The target was the RNA polymerase sigma-70 region 4 domain-containing protein of Senegalia massiliensis, or possibly one domain of it. Its binding site comprised two helical stretches and the glycine-rich loop between them.

Target sequence: MEIINSINDLYKMLEIWEIRLQAYEEEKKAIEKLGKFGGPKEIGAVDYSQPRVSGGGGQLDFDETLSLLHRIENHISIHEDNIKNIKSKIKSIEDKVNEFEGIDYKVVYYRDIKGMTLQQIADKLNYSKRQIERISSRNKKCI

The starting design, a minibinder of 65 residues with two helices, had the sequence: QSARARQLKTFIRVTENYIRQARERIARARRSDDPDAAEEVRYWRRQLPEAQEALALYRRELAAQ

The two are predicted to dock like this:
């Protein structure tokens, strides 16, 4: 079923975007935790507050830190918007399926996307288990 | 608006930390007889008004969100 493959692809895209968003959020936290900004050498102290993100040795000054955080926040915003759009598209397709797709699609969707047992599908759709077994059998998993 | 508010909160936190560190560096340098202490005090005293003004602007914009 082509619609099942399309929803599957959208869920895979969603996972990738969520992983990337998490990476940017961790980078933001790492930058916010920098305790020291560039400036004159501190009197009577050893400077160990350098970031470890890329293995670089330099300190960021205040303006560089704000510029970096600005870019990271923009990336976070873009990823949040894309995640929202992917979720909206998934919901739109699933709503259409509920209204217009036949029983075969619904059984395959709950079996293959939601991972439900045939008994659980029968209970959800108000069909007998025997009916769901017949529908499932005529729609063999084929990727 | 929610993305801008989040950004402003981040800038406020970082600016507050910068000001706190500048004040601590000044206080430490003033207690020191190190020949370089005067330079450190002068440097951070120059940074403070600009950072404080930026903080005030960020806080005002956040309150208007």
């Amino acid at each position: 079923m082509e619609i099942i493959n399309s929803i599957n692809d959208l869920y895979k895209m969603l996972e990738i975007w969520e992983i990337r968003l998490q990476a940017y959020e961790e980078e933001k936290k790492a930058i916010e935790k920098l305790g020291k900004f560039g400036g004159p050498k501190e009197i009577g102290a050893v400077d160990y507050s350098q970031p470890r993100v890329s293995g670089g040795g330099g300190q960021l000054d205040f303006d560089e830190t704000l510029s970096l955080l600005h870019r990271i926040e923009n990336h976070i915003s873009i990823h949040e918007d894309n995640i929202k759009n992917i979720k909206s598209k998934i919901k739109s397709i699933e709503d259409k399926v509920n209204e217009f797709e036949g029983i075969d699609y619904k059984v395959v969707y709950y079996r293959d996307i939601k991972g439900m047992t045939l008994q659980q599908i029968a209970d959800k759709l108000n069909y007998s288990k025997r009916q769901i077994e017949r529908i499932s059998s005529r729609n063999k998993k084929c990727i | 608006q929610s993305a801008r508010a989040r950004q402003l909160k981040t800038f406020i936190r970082v600016t507050e930390n910068y000001i706190r560190q500048a004040r601590e560096r000044i206080a430490r340098a003033r207690r020191s007889d190190d020949p370089d202490a005067a330079e450190e005090v002068r440097y951070w005293r120059r940074q403070l008004p600009e950072a404080q003004e930026a903080l005030a602007l960020y806080r005002r914009e956040l309150a208007a969100q």

All structures and effects described here were computed rather than measured by experiment.

Helix 1 of the binder made most of the starting interface. Its Phe11, Val14, Thr15 and Tyr18 covered a hydrophobic patch formed by the target's Phe37, Phe62, Leu66 and Leu69. Nearby, binder Arg6 formed salt bridges with target Glu73 and Glu80, and binder Arg13 with target Glu32. From helix 2, Tyr43 rested on Gly39 and Pro40 of the target loop.

Introducing D34Q and E40Q gave no appreciable shift in predicted binding. Binder position 34 had no stable partner with either side chain, while position 40 exchanged a glancing approach to target Glu42 and Ile43 for packing against Pro40. The starting design was retained.

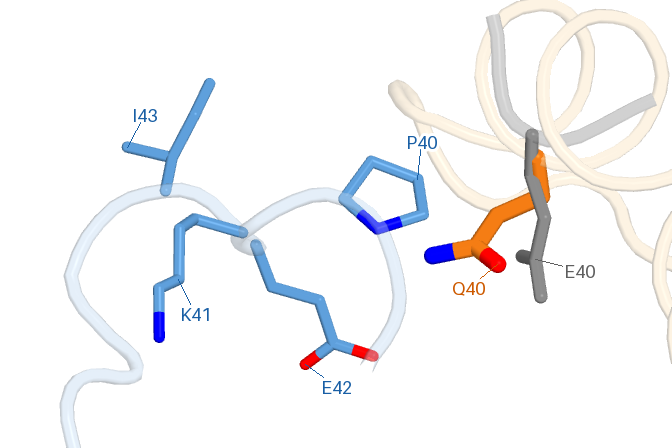
The E40Q swap beside target Pro40, Lys41, Glu42 and Ile43, with the old side chain gray, the new one orange and target residues blue. Here and below, any dashes link polar atoms that lie close in one sampled model; the discussion ignores those that don't recur across predictions.

Following T15S, E40Q and Q47K, predicted affinity increased over the starting design, and all three swaps were kept. Binder Gln40 now hydrogen-bonded to the backbone of target Pro40 and Lys41, a role that suits an amide able both to donate and to accept. Binder Ser15 lay against target Phe62 as threonine had, and position 47 stayed out of contact. Since E40Q had also appeared in the neutral variant, it could not take the credit alone.

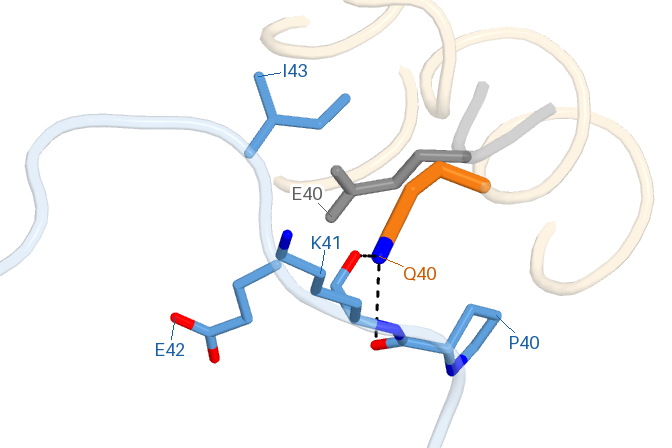
The E40Q swap with target Pro40, Lys41, Glu42 and Ile43.

Applied to this binder, V41L was predicted to be beneficial and was carried forward. Neither side chain made lasting contact with the target, but binder Asp34 gained a hydrogen bond to the backbone of target Gly44, and binder Asp36 met target Lys41. The larger leucine may have acted indirectly, by adjusting the neighbouring binder loop.

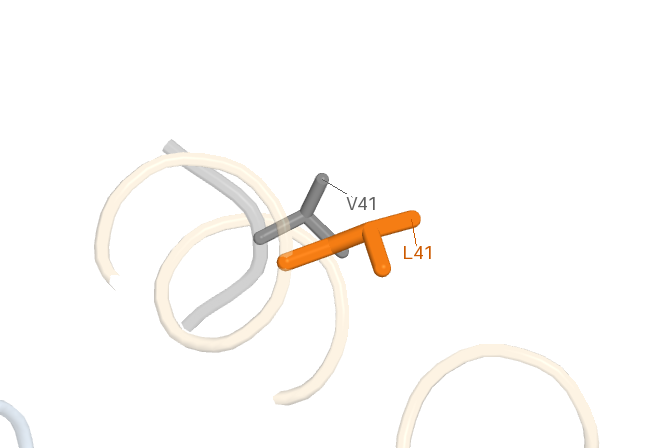
The V41L swap, with no target residue near enough to be drawn.

With A54I in place, the modelled binder held the target about as well as before, and the swap was set aside. Both side chains touched target Phe62 from helix 2, so the extra bulk found no new partner, and binder Val14 lost its packing against target Phe37 and Leu66.

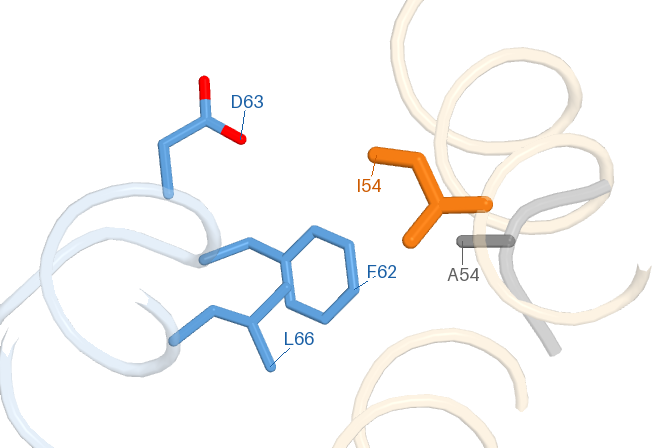
The A54I swap near target Phe62, Asp63 and Leu66.

The variant carrying Q7K and R46E outperformed the best design so far in the prediction and replaced it. Binder Gln7 had hydrogen-bonded to target Asn74; the lysine bonded to target His70 instead and stayed against Glu73, whose negative charge should suit it. Binder position 46 made no steady contact either way, which made Lys7 the likelier contributor, although the swaps were not separated.

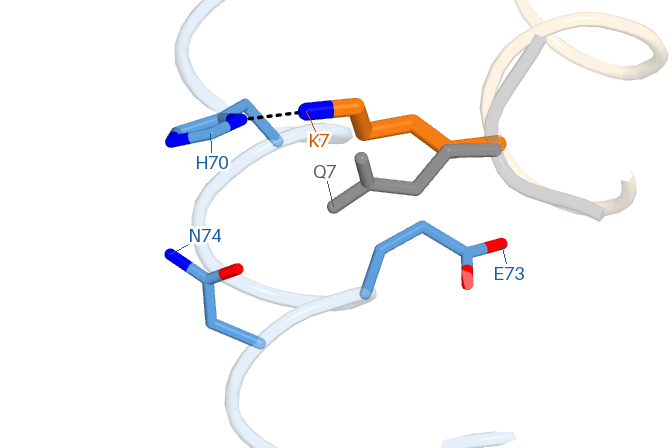
The Q7K swap with target His70, Glu73 and Asn74.

Introducing A51Y brought a decline in predicted binding, so alanine stayed. The tyrosine on helix 2 packed against target Phe62, which alanine had only grazed, and binder Tyr18 gained hydrogen bonds. However, binder Phe11 parted from target Leu69, and binder Val14 from target Phe37, suggesting that in this setting the ring was accommodated at the expense of existing packing.

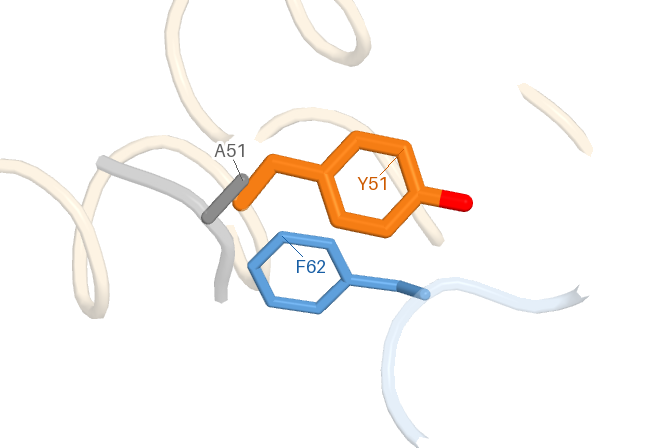
The A51Y swap beside target Phe62.

Computed affinity after Y43F and W44A fell far below that of the best design so far. Both new helix 2 residues touched target Phe37, and binder Phe43 kept the tyrosine's contacts with target Gly39 and Pro40. Elsewhere, binder Thr10 lost its hydrogen bond to target Glu32. Binder Trp44 had only skimmed the target, but its bulk may have helped to position the helices.

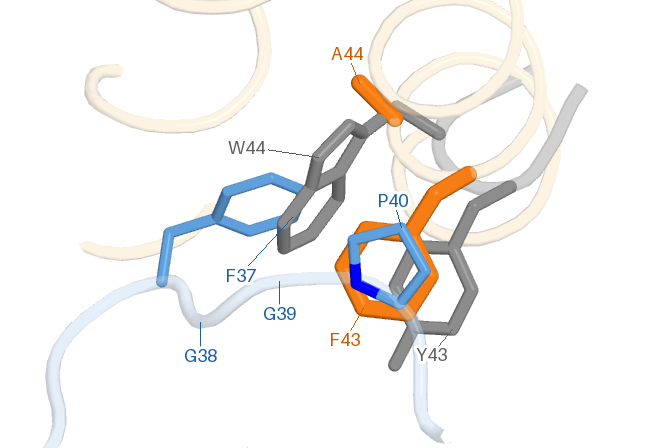
The Y43F and W44A swaps with target Phe37, Gly38, Gly39 and Pro40.

On its own, D34A was predicted to be detrimental and was not kept. Asp34 in the binder loop had by now settled against target Ile43, a contact that alanine did not maintain. Binder Ser32 and Asp36 also lost their partners, so the aspartate probably helped to hold this loop against the target.

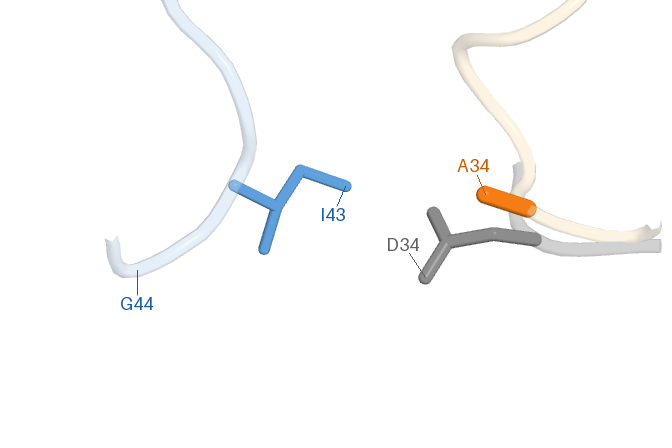
The D34A swap near target Ile43 and Gly44.

With K7P in place, the binder was expected to bind less well, and lysine was retained. Proline still touched target Glu73 but gave up both the hydrogen bond and the packing with target His70. Lacking a backbone amide hydrogen, it may also have strained helix 1.

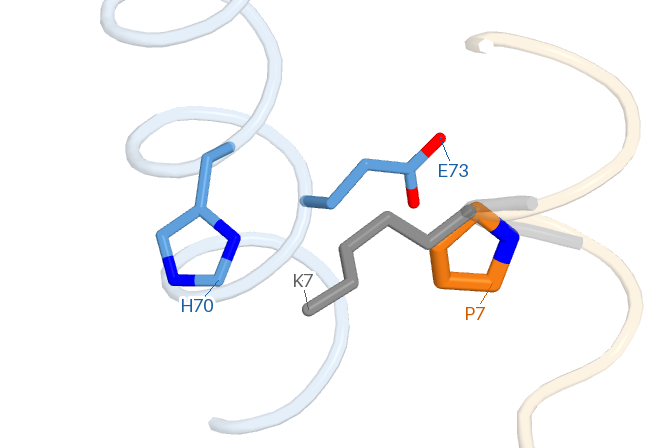
The K7P swap beside target His70 and Glu73.

The combination of Q1P, D34G and A51Y underperformed the best design so far in the model. Binder position 1 remained free of the target, Gly34 lost the contact with target Ile43, and binder Tyr51 again reached target Phe62. The result agreed with the earlier single swaps at positions 34 and 51, without showing which mattered more.

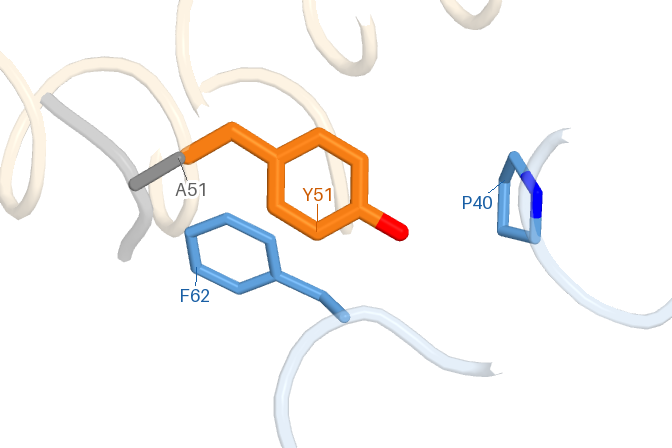
The A51Y swap with target Pro40 and Phe62.

Introducing N17D, Y18H and Q21G produced a large decline in predicted binding. In the middle of helix 1, His18 kept target Phe62 but lost Phe37, and binder Asp17 scarcely reached target Lys36. Glycine at binder position 21 removed the packing on target Lys36 and Phe37 and a hydrogen bond to the latter's backbone. Its flexibility may have weakened the helix as well.

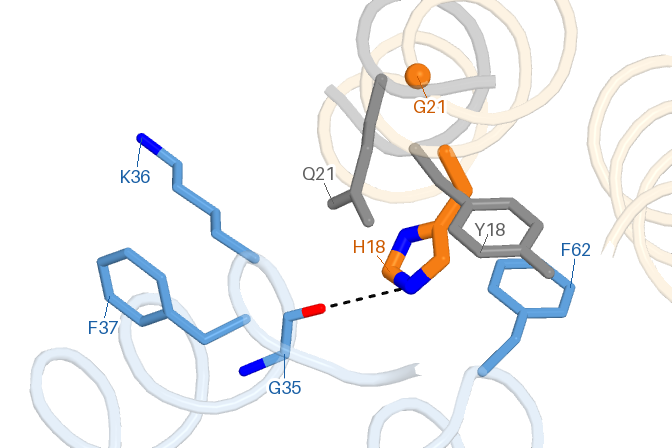
The Y18H and Q21G swaps with target Gly35, Lys36, Phe37 and Phe62.

Following F11I, Q21I and S32Y, modelled affinity decreased sharply. Binder Phe11 had spanned target Leu66, Leu69 and His70, whereas isoleucine reached only Leu66. Binder Ile21 could not reproduce glutamine's hydrogen bond to the target backbone, and binder Tyr32 merely kept serine's contact with target Ile43. The lost aromatic coverage and the lost hydrogen bond were both plausible causes.

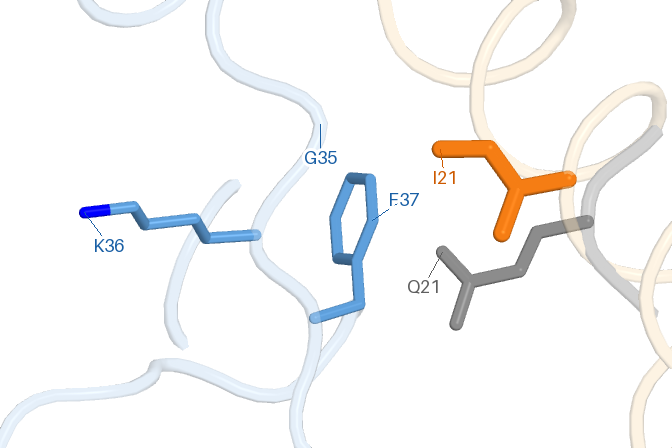
The Q21I swap beside target Gly35, Lys36 and Phe37.

Applied together, V14N and Q40I were predicted to be severely detrimental. The variant could not be placed reliably on the target, so only the former contacts offered an explanation. Binder Val14 had sat among target Phe37, Phe62 and Leu66, probably poor surroundings for a polar asparagine, and isoleucine lacked the amide with which binder Gln40 could bond to the target loop.

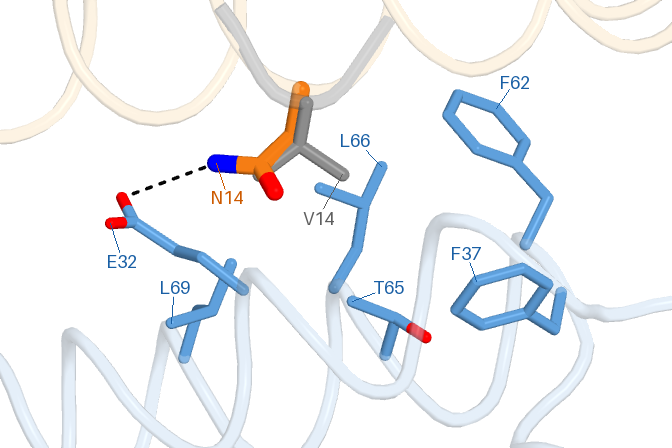
The V14N swap with target Glu32, Phe37, Phe62, Thr65, Leu66 and Leu69.

With Y43G, P49T and A51Y in place, the binder was predicted to bind better, and this variant became the best design so far. Binder Gly43 gave up the tyrosine's packing on target Gly39 and Pro40, binder position 49 remained out of contact, and binder Tyr51 met target Phe62. The pose shifted: binder Tyr18 now lay between target Pro40 and Phe62, and binder Trp44 rested on the target loop.

Because A51Y alone had been unfavourable, its effect appeared to depend on the accompanying swaps. Removing a large ring and a helical proline may have allowed the binder to settle differently, though no single swap could be credited. The tolerance of glycine at position 43 also pointed to W44A as the likelier cause of the earlier large loss with Y43F.

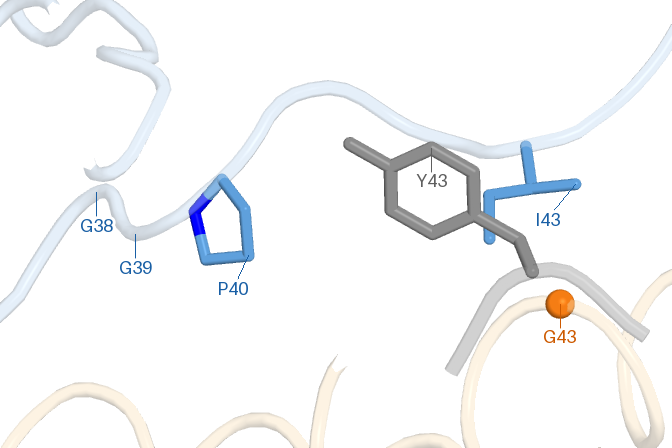
The Y43G swap near target Gly38, Gly39, Pro40 and Ile43.

The pair R28N and W44Y fell short of this new design in predicted binding. The short, neutral Asn28 lost the binder arginine's salt bridge to target Glu42. Binder Trp44 had covered target Pro40, Glu42 and Ile43, while tyrosine touched Phe37 and Ile43. Either change could have loosened the hold on the target loop.

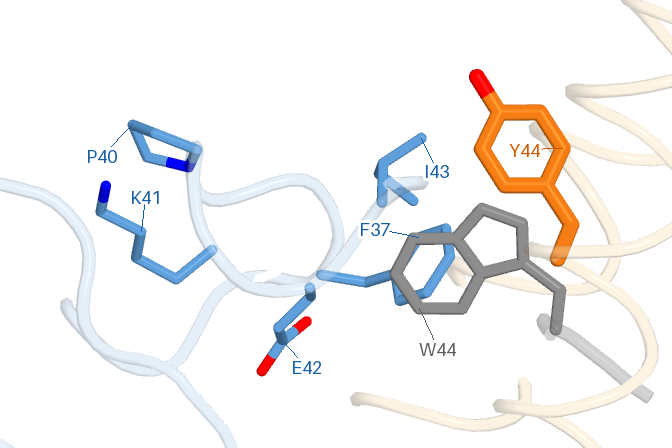
The W44Y swap with target Phe37, Pro40, Lys41, Glu42 and Ile43.

Introducing R4E, Y18F and R28E lowered predicted binding. Without its hydroxyl, binder residue 18 lost hydrogen bonds to target Thr65 and the Leu60 backbone, along with some packing. Charge reversal at binder position 28 abolished the salt bridge to target Glu42, while binder position 4 had no partner before or after. The decline probably reflected these missing polar contacts.

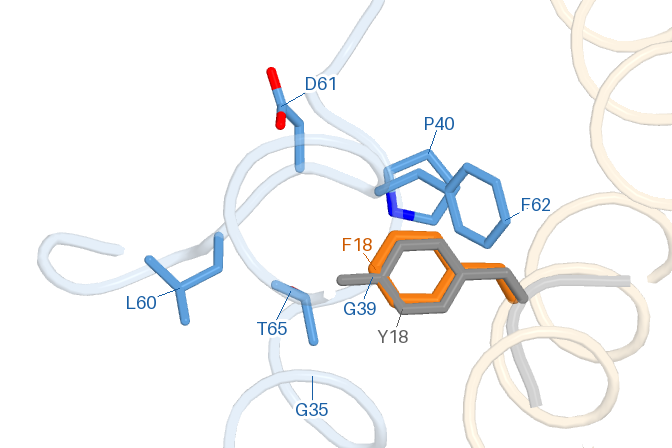
The Y18F swap among target Gly35, Gly39, Pro40, Leu60, Asp61, Phe62 and Thr65.

Expected affinity following F11K, R25W and K47M dropped steeply, and no dependable binding arrangement emerged. Lysine put a charge where binder Phe11 had covered target Leu66 and Leu69, and tryptophan could not replace the salt bridge from binder Arg25 to target Glu42. Binder Lys47 had only brushed target Ile43, so its replacement seemed the least likely cause.

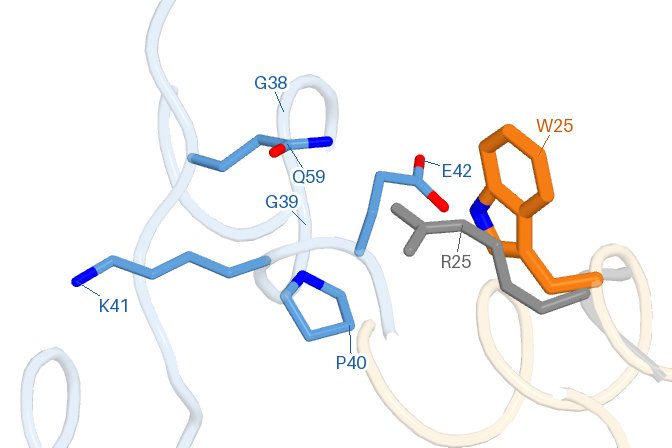
The R25W swap, with the variant laid onto the earlier design's pose, beside target Gly38, Gly39, Pro40, Lys41, Glu42 and Gln59.

Applied to the best design so far, N17D, Y18Q and Q21W were predicted to be strongly detrimental. Binder Asp17 and Trp21 both stayed in touch with target Lys36, but binder Gln18 retained only target Pro40 and Phe62 from the tyrosine's broad network and made none of its hydrogen bonds. Polarity without the ring was apparently insufficient, although the other swaps may have contributed.

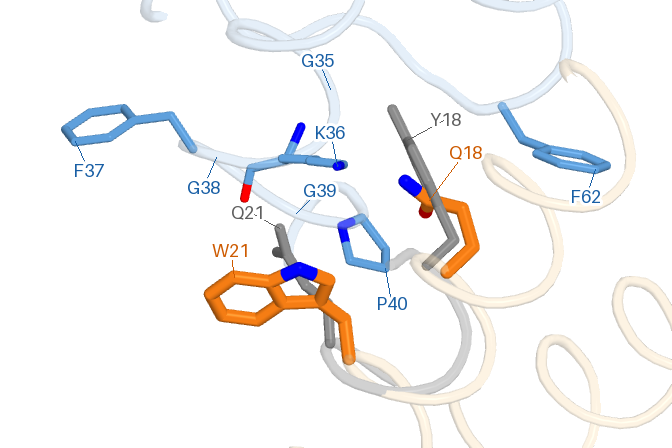
The Y18Q and Q21W swaps with target Gly35, Lys36, Phe37, Gly38, Gly39, Pro40 and Phe62.

With N17E, R25P and E50G in place, modelled binding was weaker. The binder moved, and its Pro25 touched target Phe37 in place of arginine's bonds to Pro40 and Glu42. Binder Glu17 remained against target Lys36. Binder Gly50 removed a like-charge approach to target Asp63, but any benefit was presumably outweighed by the lost bonds or by placing proline and glycine in helices.

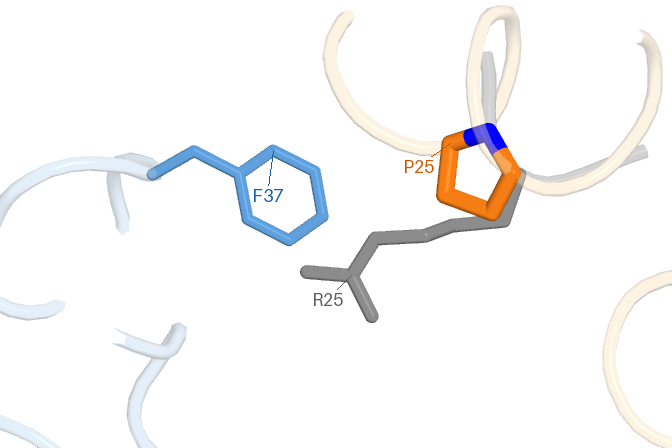
The R25P swap, with the old binder laid onto the new pose, beside target Phe37.

The best design overall was therefore the one that acquired Y43G, P49T and A51Y on top of Q7K, T15S, E40Q, V41L, R46E and Q47K. It was predicted to bind far better than the starting design, and its interface was modelled with confidence.

Final sequence: QSARARKLKTFIRVSENYIRQARERIARARRSDDPDAAEQLRGWREKLTEYQEALALYRRELAAQ

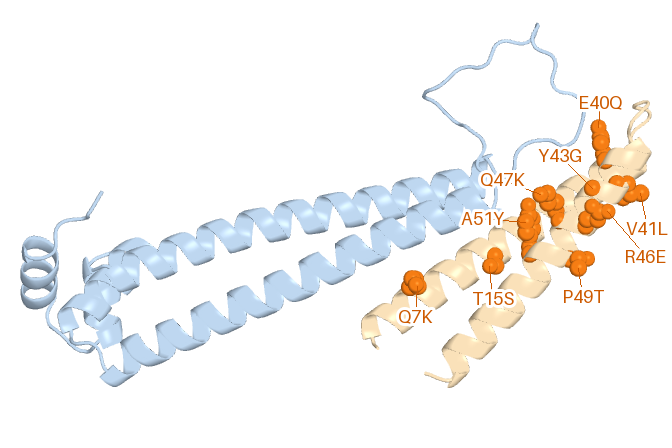
The whole final complex, with the target pale blue, the binder pale orange and side chains that differ from the start shown as orange spheres.

Taken together, the predictions favoured a binder helix with a hydrophobic centre and basic flanks. At the centre, aromatic Phe11 and nonpolar Val14 covered the target patch around Phe62, Leu66 and Leu69. Binder Tyr18 supplied both a ring for packing and a hydroxyl for hydrogen bonding, and binder Gln21 offered an amide to the target backbone. On one flank, binder Arg6 and Arg13 paired with target glutamates and Lys7 bonded to target His70; on the other, binder Arg25 and Arg28 paired with target Glu42. On helix 2, the predictions favoured a large aromatic Trp44 against the target loop, with Tyr51 on target Phe62 only in the company of binder Gly43 and Thr49.

They disfavoured variants that put polar or charged residues at binder positions 11 and 14, replaced Tyr18, Gln21 or Trp44, removed the arginines facing target Glu42, trimmed binder Asp34, or introduced proline into helix 1. Most of these preferences were inferred from combined swaps, and so applied more securely to groups of positions than to any one residue.